The starting design is an antibody Fv that rests, mainly through its VH loops, on the strands and loops of a barstar (barnase inhibitor) domain-containing protein from Spirochaetota. Every structure and outcome here is a model's prediction, plausible but unmeasured.

Target: MGIDIHIEDENGVTLQIIYSDIRNLFSEVVNKLNTNEFWKCIDPYGDTIFNHLQFPTVVAEINKIELSFIDEIHKREINEIKKLINDINITNHLYLCFVGE

Starting design: VH: QVQLLESGGKLVKPGGSLRLSCAASGFRSSKYDLIWIRQAPGKGLEWISYINKKGSNIIYADSLMGRFTISRDNAKNSLYLQMNSLRTEDTAVYYCARPRITYRLGKVYFPGIEHWGQGTLVTVSS VL: DIVMTQSPLSLPVTPGEPASISCRSSQSLVDEEGDTYLEWYLQKPGQSPQLLIYLASNRFSGVPDRFSGSGSGTDFTLKISRVEAEDAGVYYCMQSIQALLTFGGGTKVEIK

This is the structural model for those sequences.
């Protein structure tokens, strides 16, 4: 079950993909945090879309993912994703999408 | 897991036509751009065509001279390559692939091809 | 348009020894932001290619840390610190600065 993060414009053009589908990182997060109010809303089999006003919440939730919660294989991947997501400048024309299987 | 499986490669006479298919699984193809790459026997890799996730932006290598058409059917999770006016130099293993993408300064980049199919052999011979 | 030249064409290596593969581009692969658009692939005998390194120096997920990429501008190197039997195959560099992707001619690594 692979989940990637896509950054898209208003026309659905993909501007960036934060890849996690090879290592199943976000699938593990969704599964392990299935009672968490944010993560339980992420659809592992569809799209879950956030607008620019919601982006700070998404960033905060990703930054909250504890390294002790993450398998050793995924620790480098999550650190890279945290860096990438914190550097993204989301304007009112951009959307963040968790893209499930 | 992400998988790409090509089919349709066979022996064809020069001047003939052939349609290759690529079945995607483990991801929704409608969310990703896809490419075709070929490799002549004993030779290196050659990118030949690109199609974006919506099918609205298509690029071909100049060497194809308008003889090939890339297409996709996202409802079937599939990618296609229609090859016409085949020549002996088109003999190759044909791979479908899913590249990484990034968009910067109004330009699309493909920094790495992370998923490749197994390939399908097309032989063009008399 | 961008020509990628690899050397050597063939590289016999004793297991446990280091290996170094060179790739040269006819044009700079650095964009205005400073990113370098060069990738490395390994094609093992009878298999499709697999991504090893992207953007010159980043190891792809699951690639052992004995593989490292370096270089800038037009000159690039892939290093394998200690070659293992499973590393045999043909290595390709690829430029991704242009949409018309081009590959090097390949370097065949053979285990002696």
């Amino acid at each position: 079950m692979g989940i990637d993060i896509h950054i898209e414009d208003e026309n659905g053009v993909t501007l960036q993909i934060i890849y996690s589908d090879i290592r199943n990182l976000f699938s593990e997060v969704v599964n392990k945090l299935n009672t968490n109010e944010f993560w339980k809303c992420i659809d592992p089999y569809g799209d879950t879309i956030f607008n620019h006003l919601q982006f700070p919440t998404v960033v905060a939730e990703i930054n909250k993912i504890e390294l002790s919660f993450i398998d050793e294989i995924h620790k480098r991947e999550i650190n890279e994703i945290k860096k990438l997501i914190n550097d993204i400048n989301i304007t009112n024309h951009l959307y963040l999408c968790f893209v499930g299987e | 897991q992400v998988q790409l499986l090509e089919s349709g490669g066979k022996l064809v006479k020069p001047g003939g036509s052939l349609r290759l298919s690529c079945a995607a699984s483990g991801f929704r193809s409608s969310k990703y751009d896809l490419i075709w790459i070929r490799q002549a026997p004993g030779k290196g890799l050659e990118w030949i065509s690109y199609i974006n996730k919506k099918g609205s932006n298509i690029i071909y290598a100049d060497s194809l001279m308008g003889r090939f058409t890339i297409s996709r059917d996202n409802a079937k999770n599939s990618l296609y390559l229609q090859m016409n006016s085949l020549r002996t130099e088109d003999t190759a293993v044909y791979y479908c692939a899913r590249p990484r993408i990034t968009y910067r300064l109004g330009k699309v980049y493909f920094p790495g091809i992370e998923h490749w199919g197994q390939g399908t052999l097309v032989t063009v011979s008399s | 348009d961008i020509v990628m030249t690899q050397s050597p064409l063939s590289l016999p290596v004793t297991p446990g020894e280091p290996a170094s593969i060179s790739c040269r581009s006819s044009q700079s692969l650095v964009d205005e932001e400073g990113d370098t658009y060069l990738e490395w692939y390994l094609q093992k005998p009878g298999q499709s290619p697999q991504l090893l390194i992207y953007l010159a120096s980043n190891r792809f997920s699951g690639v052992p840390d004995r593989f490292s990429g370096s270089g800038s501008g037009t000159d690039f190197t892939l290093k394998i610190s200690r070659v293992e039997a499973e590393d045999a195959g043909v290595y390709y560099c690829m430029q991704s600065i242009q949409a018309l992707l081009t590959f090097g001619g390949g370097t065949k690594v053979e285990i002696k």

Numbering is sequential along each chain, and residues without a VH or VL label are the target's. CDR-H1 faces Asp4, His6 and Asp47, CDR-H2 meets the turn around Gly12, and CDR-H3 follows the strand from Leu15 to Tyr19. Each step modifies the baseline, the best design so far.

The first step puts phenylalanine in place of VH Tyr32, which is predicted to weaken the interaction greatly. This CDR-H1 tyrosine hydrogen-bonds to Asp4 and rests against His6 and Ile17. With only its hydroxyl removed, the model cannot place the antibody reliably, suggesting that the bond to Asp4 matters.

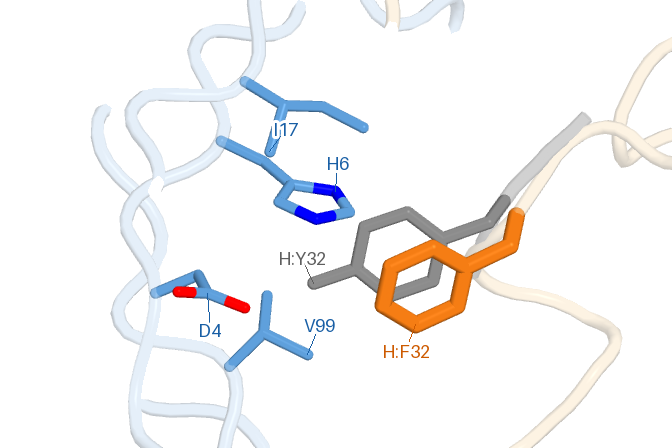
Phenylalanine in place of VH Tyr32 near target Asp4, His6 and Ile17, with the old side chain gray, the new orange and the target blue. Only one of the repeated predictions is pictured each time, with dashes for its possible hydrogen bonds; the discussion ignores those that don't recur across predictions.

Next is leucine in place of VH Lys31, and the predicted call is far worse. The lysine forms a salt bridge with Asp47 and lies against Val99. Leucine could offer the hydrophobic contact but not the charge, which may be why no convincing complex emerges.

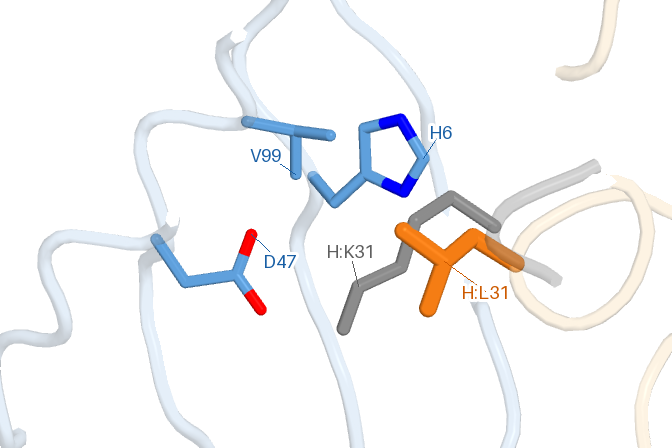
Leucine in place of VH Lys31, near target His6, Asp47 and Val99.

Introducing arginine in place of VH Glu114 leaves predicted affinity about unchanged. The CDR-H3 glutamate touches Tyr19 but sits near the like-charged Asp21. Arginine removes that mismatch yet only grazes Asp21 and Ile22, so the gain and loss may cancel. The glutamate stays.

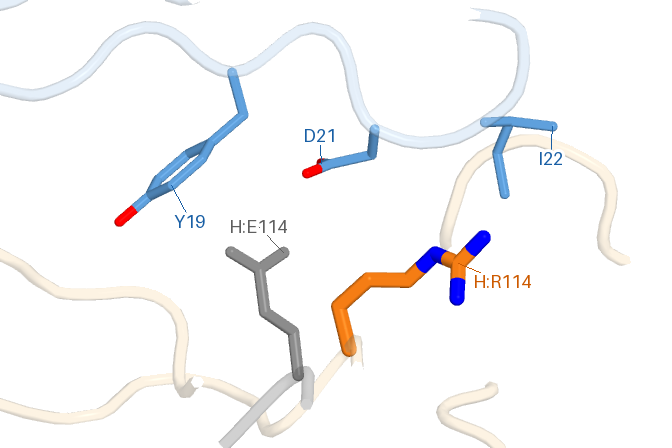
Arginine in place of VH Glu114, near target Tyr19, Asp21 and Ile22.

With asparagine in place of VH Lys53, tyrosine in place of VH Thr102 and leucine in place of VH Tyr103, predicted binding surpasses the baseline's. All three are carried forward. VH Asn53 gives up the salt bridge to Glu8 but keeps hydrogen bonds to Gly12 and Thr14, adds one to the Thr14 backbone and nestles against Val13. A short amide seems suited to this turn. VH Leu103 lies against Leu15 and Gln16, without the tyrosine's backbone bond to Leu15, while VH Tyr102 only brushes them.

The antibody also shifts: VH Lys31 gains backbone hydrogen bonds with His6 and Thr14, while VH Lys54 lets go of Asn11 and VL Phe60 of Ile22. No single substitution can take the credit.

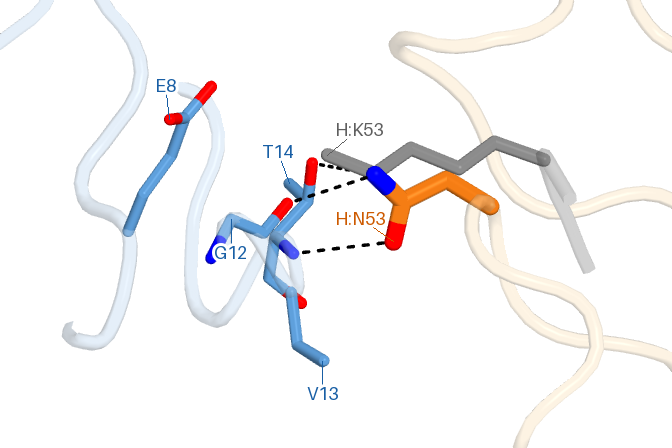
Asparagine in place of VH Lys53, near target Glu8, Gly12, Val13 and Thr14.

The variant with aspartate in place of VH Tyr32, serine in place of VH Asn52 and alanine in place of VH Pro99 is expected to bind far worse. Its placement is unreliable. The latter two positions hardly touch the target, so suspicion falls on the aspartate, which removes the ring and brings a negative charge toward Asp4.

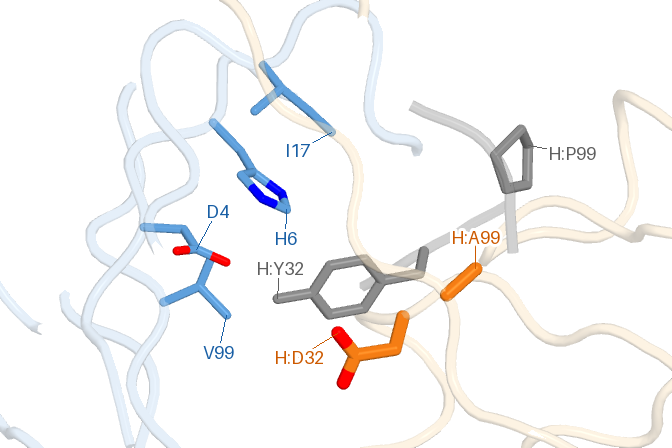
Aspartate in place of VH Tyr32 and alanine in place of VH Pro99, with target Asp4, His6 and Ile17.

For lysine in place of VH Arg28, asparagine in place of VH Tyr32 and proline in place of VH Asn53, the model ranks the result far below the baseline. It finds no dependable arrangement. The CDR-H1 arginine pairs with Asp47, hydrogen-bonds to the Gly100 backbone and touches Gly46 and Glu101. Lysine keeps its charge, but with the tyrosine ring and asparagine amide also gone, blame cannot be apportioned.

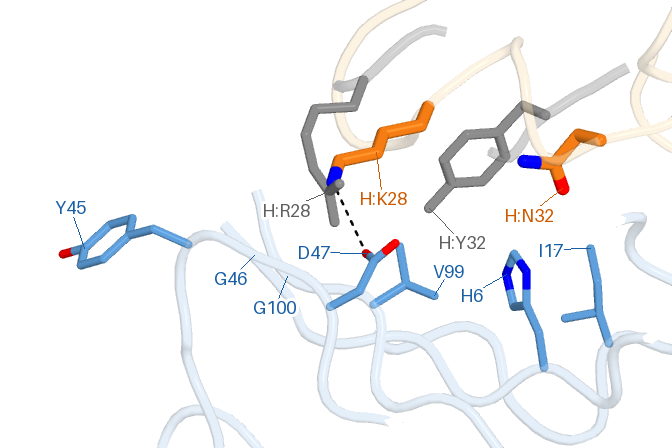
Lysine in place of VH Arg28 and asparagine in place of VH Tyr32, with target His6, Ile17, Asp47 and Gly100.

Leucine in place of VH Asn53, asparagine in place of VH Arg100 and alanine in place of VH Val108 together are predicted to weaken the interaction sharply. The complex becomes uncertain. Leucine's side chain cannot hydrogen-bond to the turn, a plausible cause, though the others shorten residues lying against Tyr19 and near Leu15.

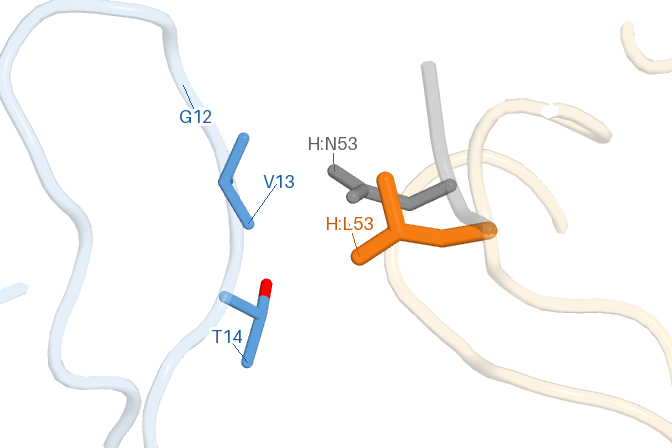
Leucine in place of VH Asn53, near target Gly12, Val13 and Thr14.

For threonine in place of VH Arg28 with glycine in place of VH Lys54, the computed verdict is much worse. No trustworthy placement results. Threonine is short and uncharged, a poor partner for Asp47, and glycine removes the side chain lying on Gly12 and Val13. Either could contribute.

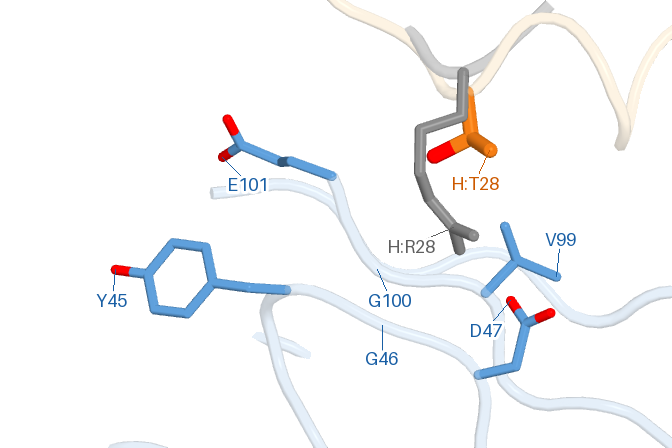
Threonine in place of VH Arg28, overlaid on the baseline pose near target Asp47, Gly100 and Glu101.

Introducing asparagine in place of VH Lys31 and aspartate in place of VH Asn53 greatly decreases predicted affinity. The model cannot settle on a complex. In this baseline the lysine bridges both Glu8 and Asp47, so the pair removes a positive charge and adds a negative one beside an acidic surface, probably a poor exchange.

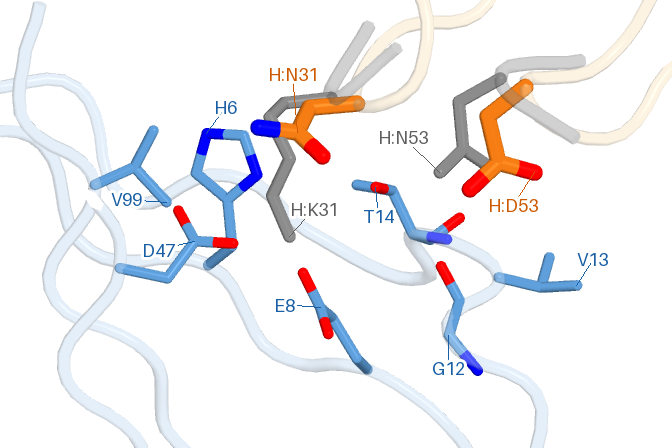
Asparagine in place of VH Lys31 and aspartate in place of VH Asn53, overlaid on the baseline pose near target Glu8, Thr14 and Asp47.

With histidine in place of VL Tyr54, modelled binding exceeds the baseline's, and the substitution is kept. The framework tyrosine only skims Asp21, and histidine makes no lasting contact, so the contacts do not explain the gain.

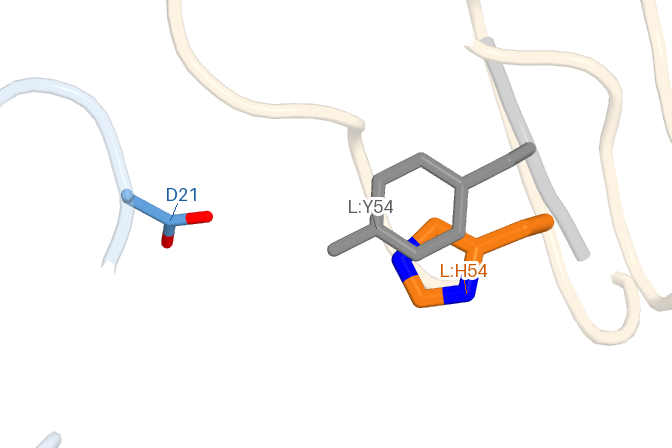
Histidine in place of VL Tyr54, near target Asp21.

The variant with serine in place of VH Lys54 and histidine in place of VL Ser61 probably binds worse, by the model's estimate. The new serine merely brushes Val13, where lysine covered Gly12 and Val13. In CDR-L2, histidine loses the old serine's contact with Asp21, and VH Glu114 also leaves Tyr19. These losses may add up.

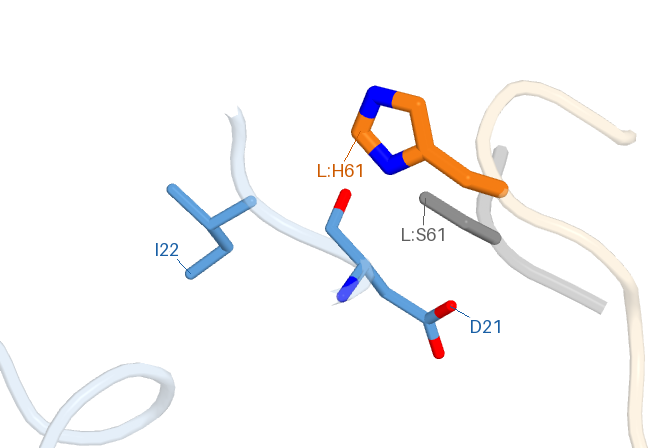
Histidine in place of VL Ser61, near target Asp21 and Ile22.

With isoleucine in place of VH Leu103, alanine in place of VH Val108 and tyrosine in place of VH His115, the prediction falls below the baseline. Isoleucine preserves leucine's contacts with Leu15 and Gln16, including a backbone hydrogen bond, and neither residue at VH 115 engages the target. Alanine, however, loses valine's contact with Leu15. VH Ile101 also loses its backbone bond to Ile17 and its contact with Gln16, and VH Arg28 leaves Glu101. A looser CDR-H3 is a plausible reading.

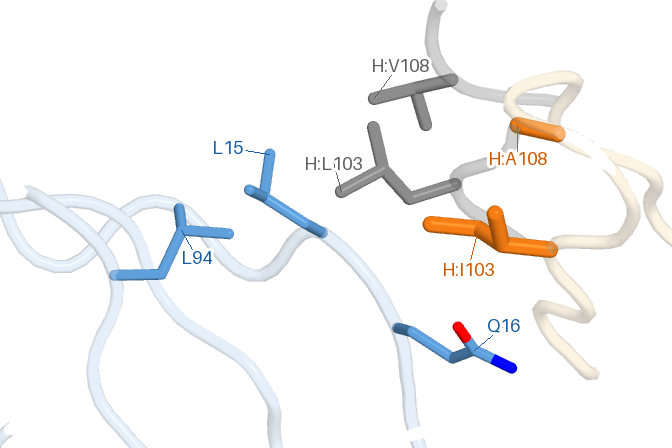
Isoleucine in place of VH Leu103 and alanine in place of VH Val108, near target Leu15, Gln16 and Leu94.

Proline in place of VH Ile101, together with asparagine in place of VL Thr36, is predicted to strengthen the interaction greatly. Both join the baseline. Proline gives up Thr14 but stays against Leu15, Gln16 and Ile17 and keeps the backbone bond to Ile17. Its neighbor VH Arg100 now lies against Ile17 and hydrogen-bonds to the Ile17 and Ile18 backbone, while VH Glu114 loses its contact with Tyr19. Proline may stiffen the loop in a shape that fits the strand. VL 36 has no persistent contact before or after, though an indirect effect remains possible.

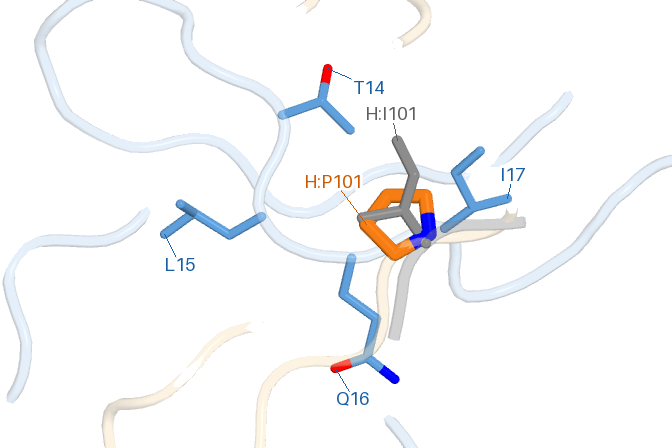
Proline in place of VH Ile101, along target Thr14, Leu15, Gln16 and Ile17.

For asparagine in place of VH Asp33, leucine in place of VH Asn52 and glycine in place of VH Leu103, the predicted call is far worse. The antibody has no well-defined position. The first two sites only graze Thr14 and Val13, whereas glycine strips the side chain from Leu15 and Gln16 and adds flexibility, making it the likeliest cause, though unproven.

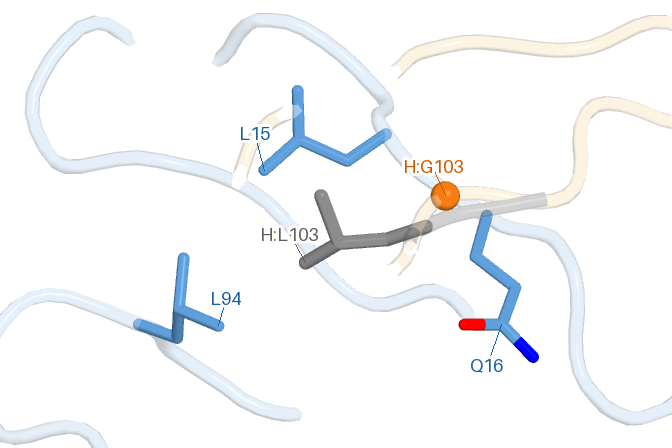
Glycine in place of VH Leu103, near target Leu15, Gln16 and Leu94.

Introducing lysine in place of VH Arg100 leaves computed affinity about the same. Lysine still rests on Ile17 but lacks the hydrogen bonds to the Ile17 and Ile18 backbone, suggesting that those bonds are dispensable. Arginine stays.

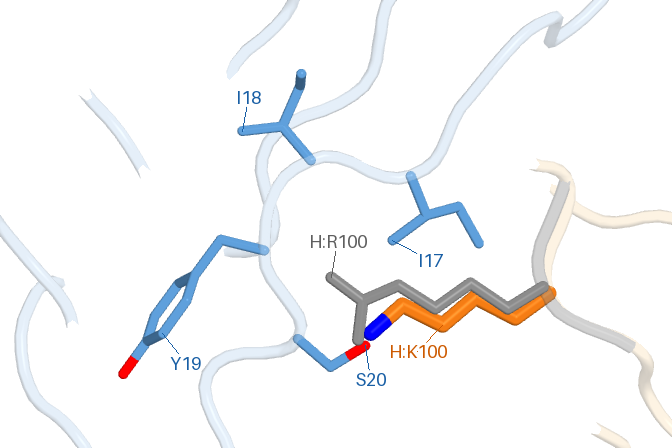
Lysine in place of VH Arg100, near target Ile17, Ile18 and Tyr19.

With alanine in place of VH Arg28, predicted binding trails far behind the baseline's. Alanine loses the salt bridge to Asp47, the bond to Gly100 and the contacts with Gly46 and Glu101. Made alone, this substitution marks the arginine as a likely anchor.

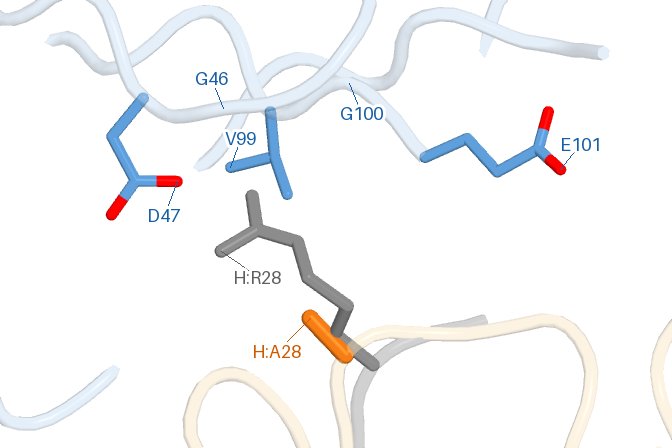
Alanine in place of VH Arg28, near target Gly46, Asp47, Gly100 and Glu101.

The best design carries VH Asn53, Pro101, Tyr102 and Leu103, with VL Asn36 and His54. Its interface is modelled confidently, and it is predicted to bind far better than the start.

Final design: VH: QVQLLESGGKLVKPGGSLRLSCAASGFRSSKYDLIWIRQAPGKGLEWISYINNKGSNIIYADSLMGRFTISRDNAKNSLYLQMNSLRTEDTAVYYCARPRPYLRLGKVYFPGIEHWGQGTLVTVSS VL: DIVMTQSPLSLPVTPGEPASISCRSSQSLVDEEGDNYLEWYLQKPGQSPQLLIHLASNRFSGVPDRFSGSGSGTDFTLKISRVEAEDAGVYYCMQSIQALLTFGGGTKVEIK

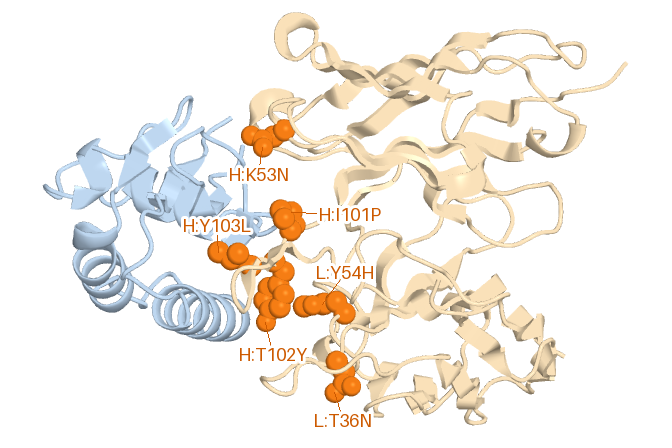
The final complex, with the target pale blue, the binder pale orange and side chains that differ from the start as orange spheres.

For this target, the predictions favor a CDR-H1 with arginine at VH 28 and lysine at VH 31 facing the acidic Asp47 and Glu8, and tyrosine at VH 32 offering its hydroxyl to Asp4. Single substitutions support each of these. On evidence from combined substitutions, they favor a small neutral amide at VH 53 and a long side chain at VH 54 against the Gly12 turn. Along the Leu15 to Ile17 strand, they favor proline at VH 101, leucine at VH 103 and valine at VH 108, with either arginine or lysine at VH 100. They argue against removing CDR-H1's positive charges or tyrosine hydroxyl, bringing acidic side chains toward the target's carboxylates, and trimming the residues that cover Val13 and Leu15.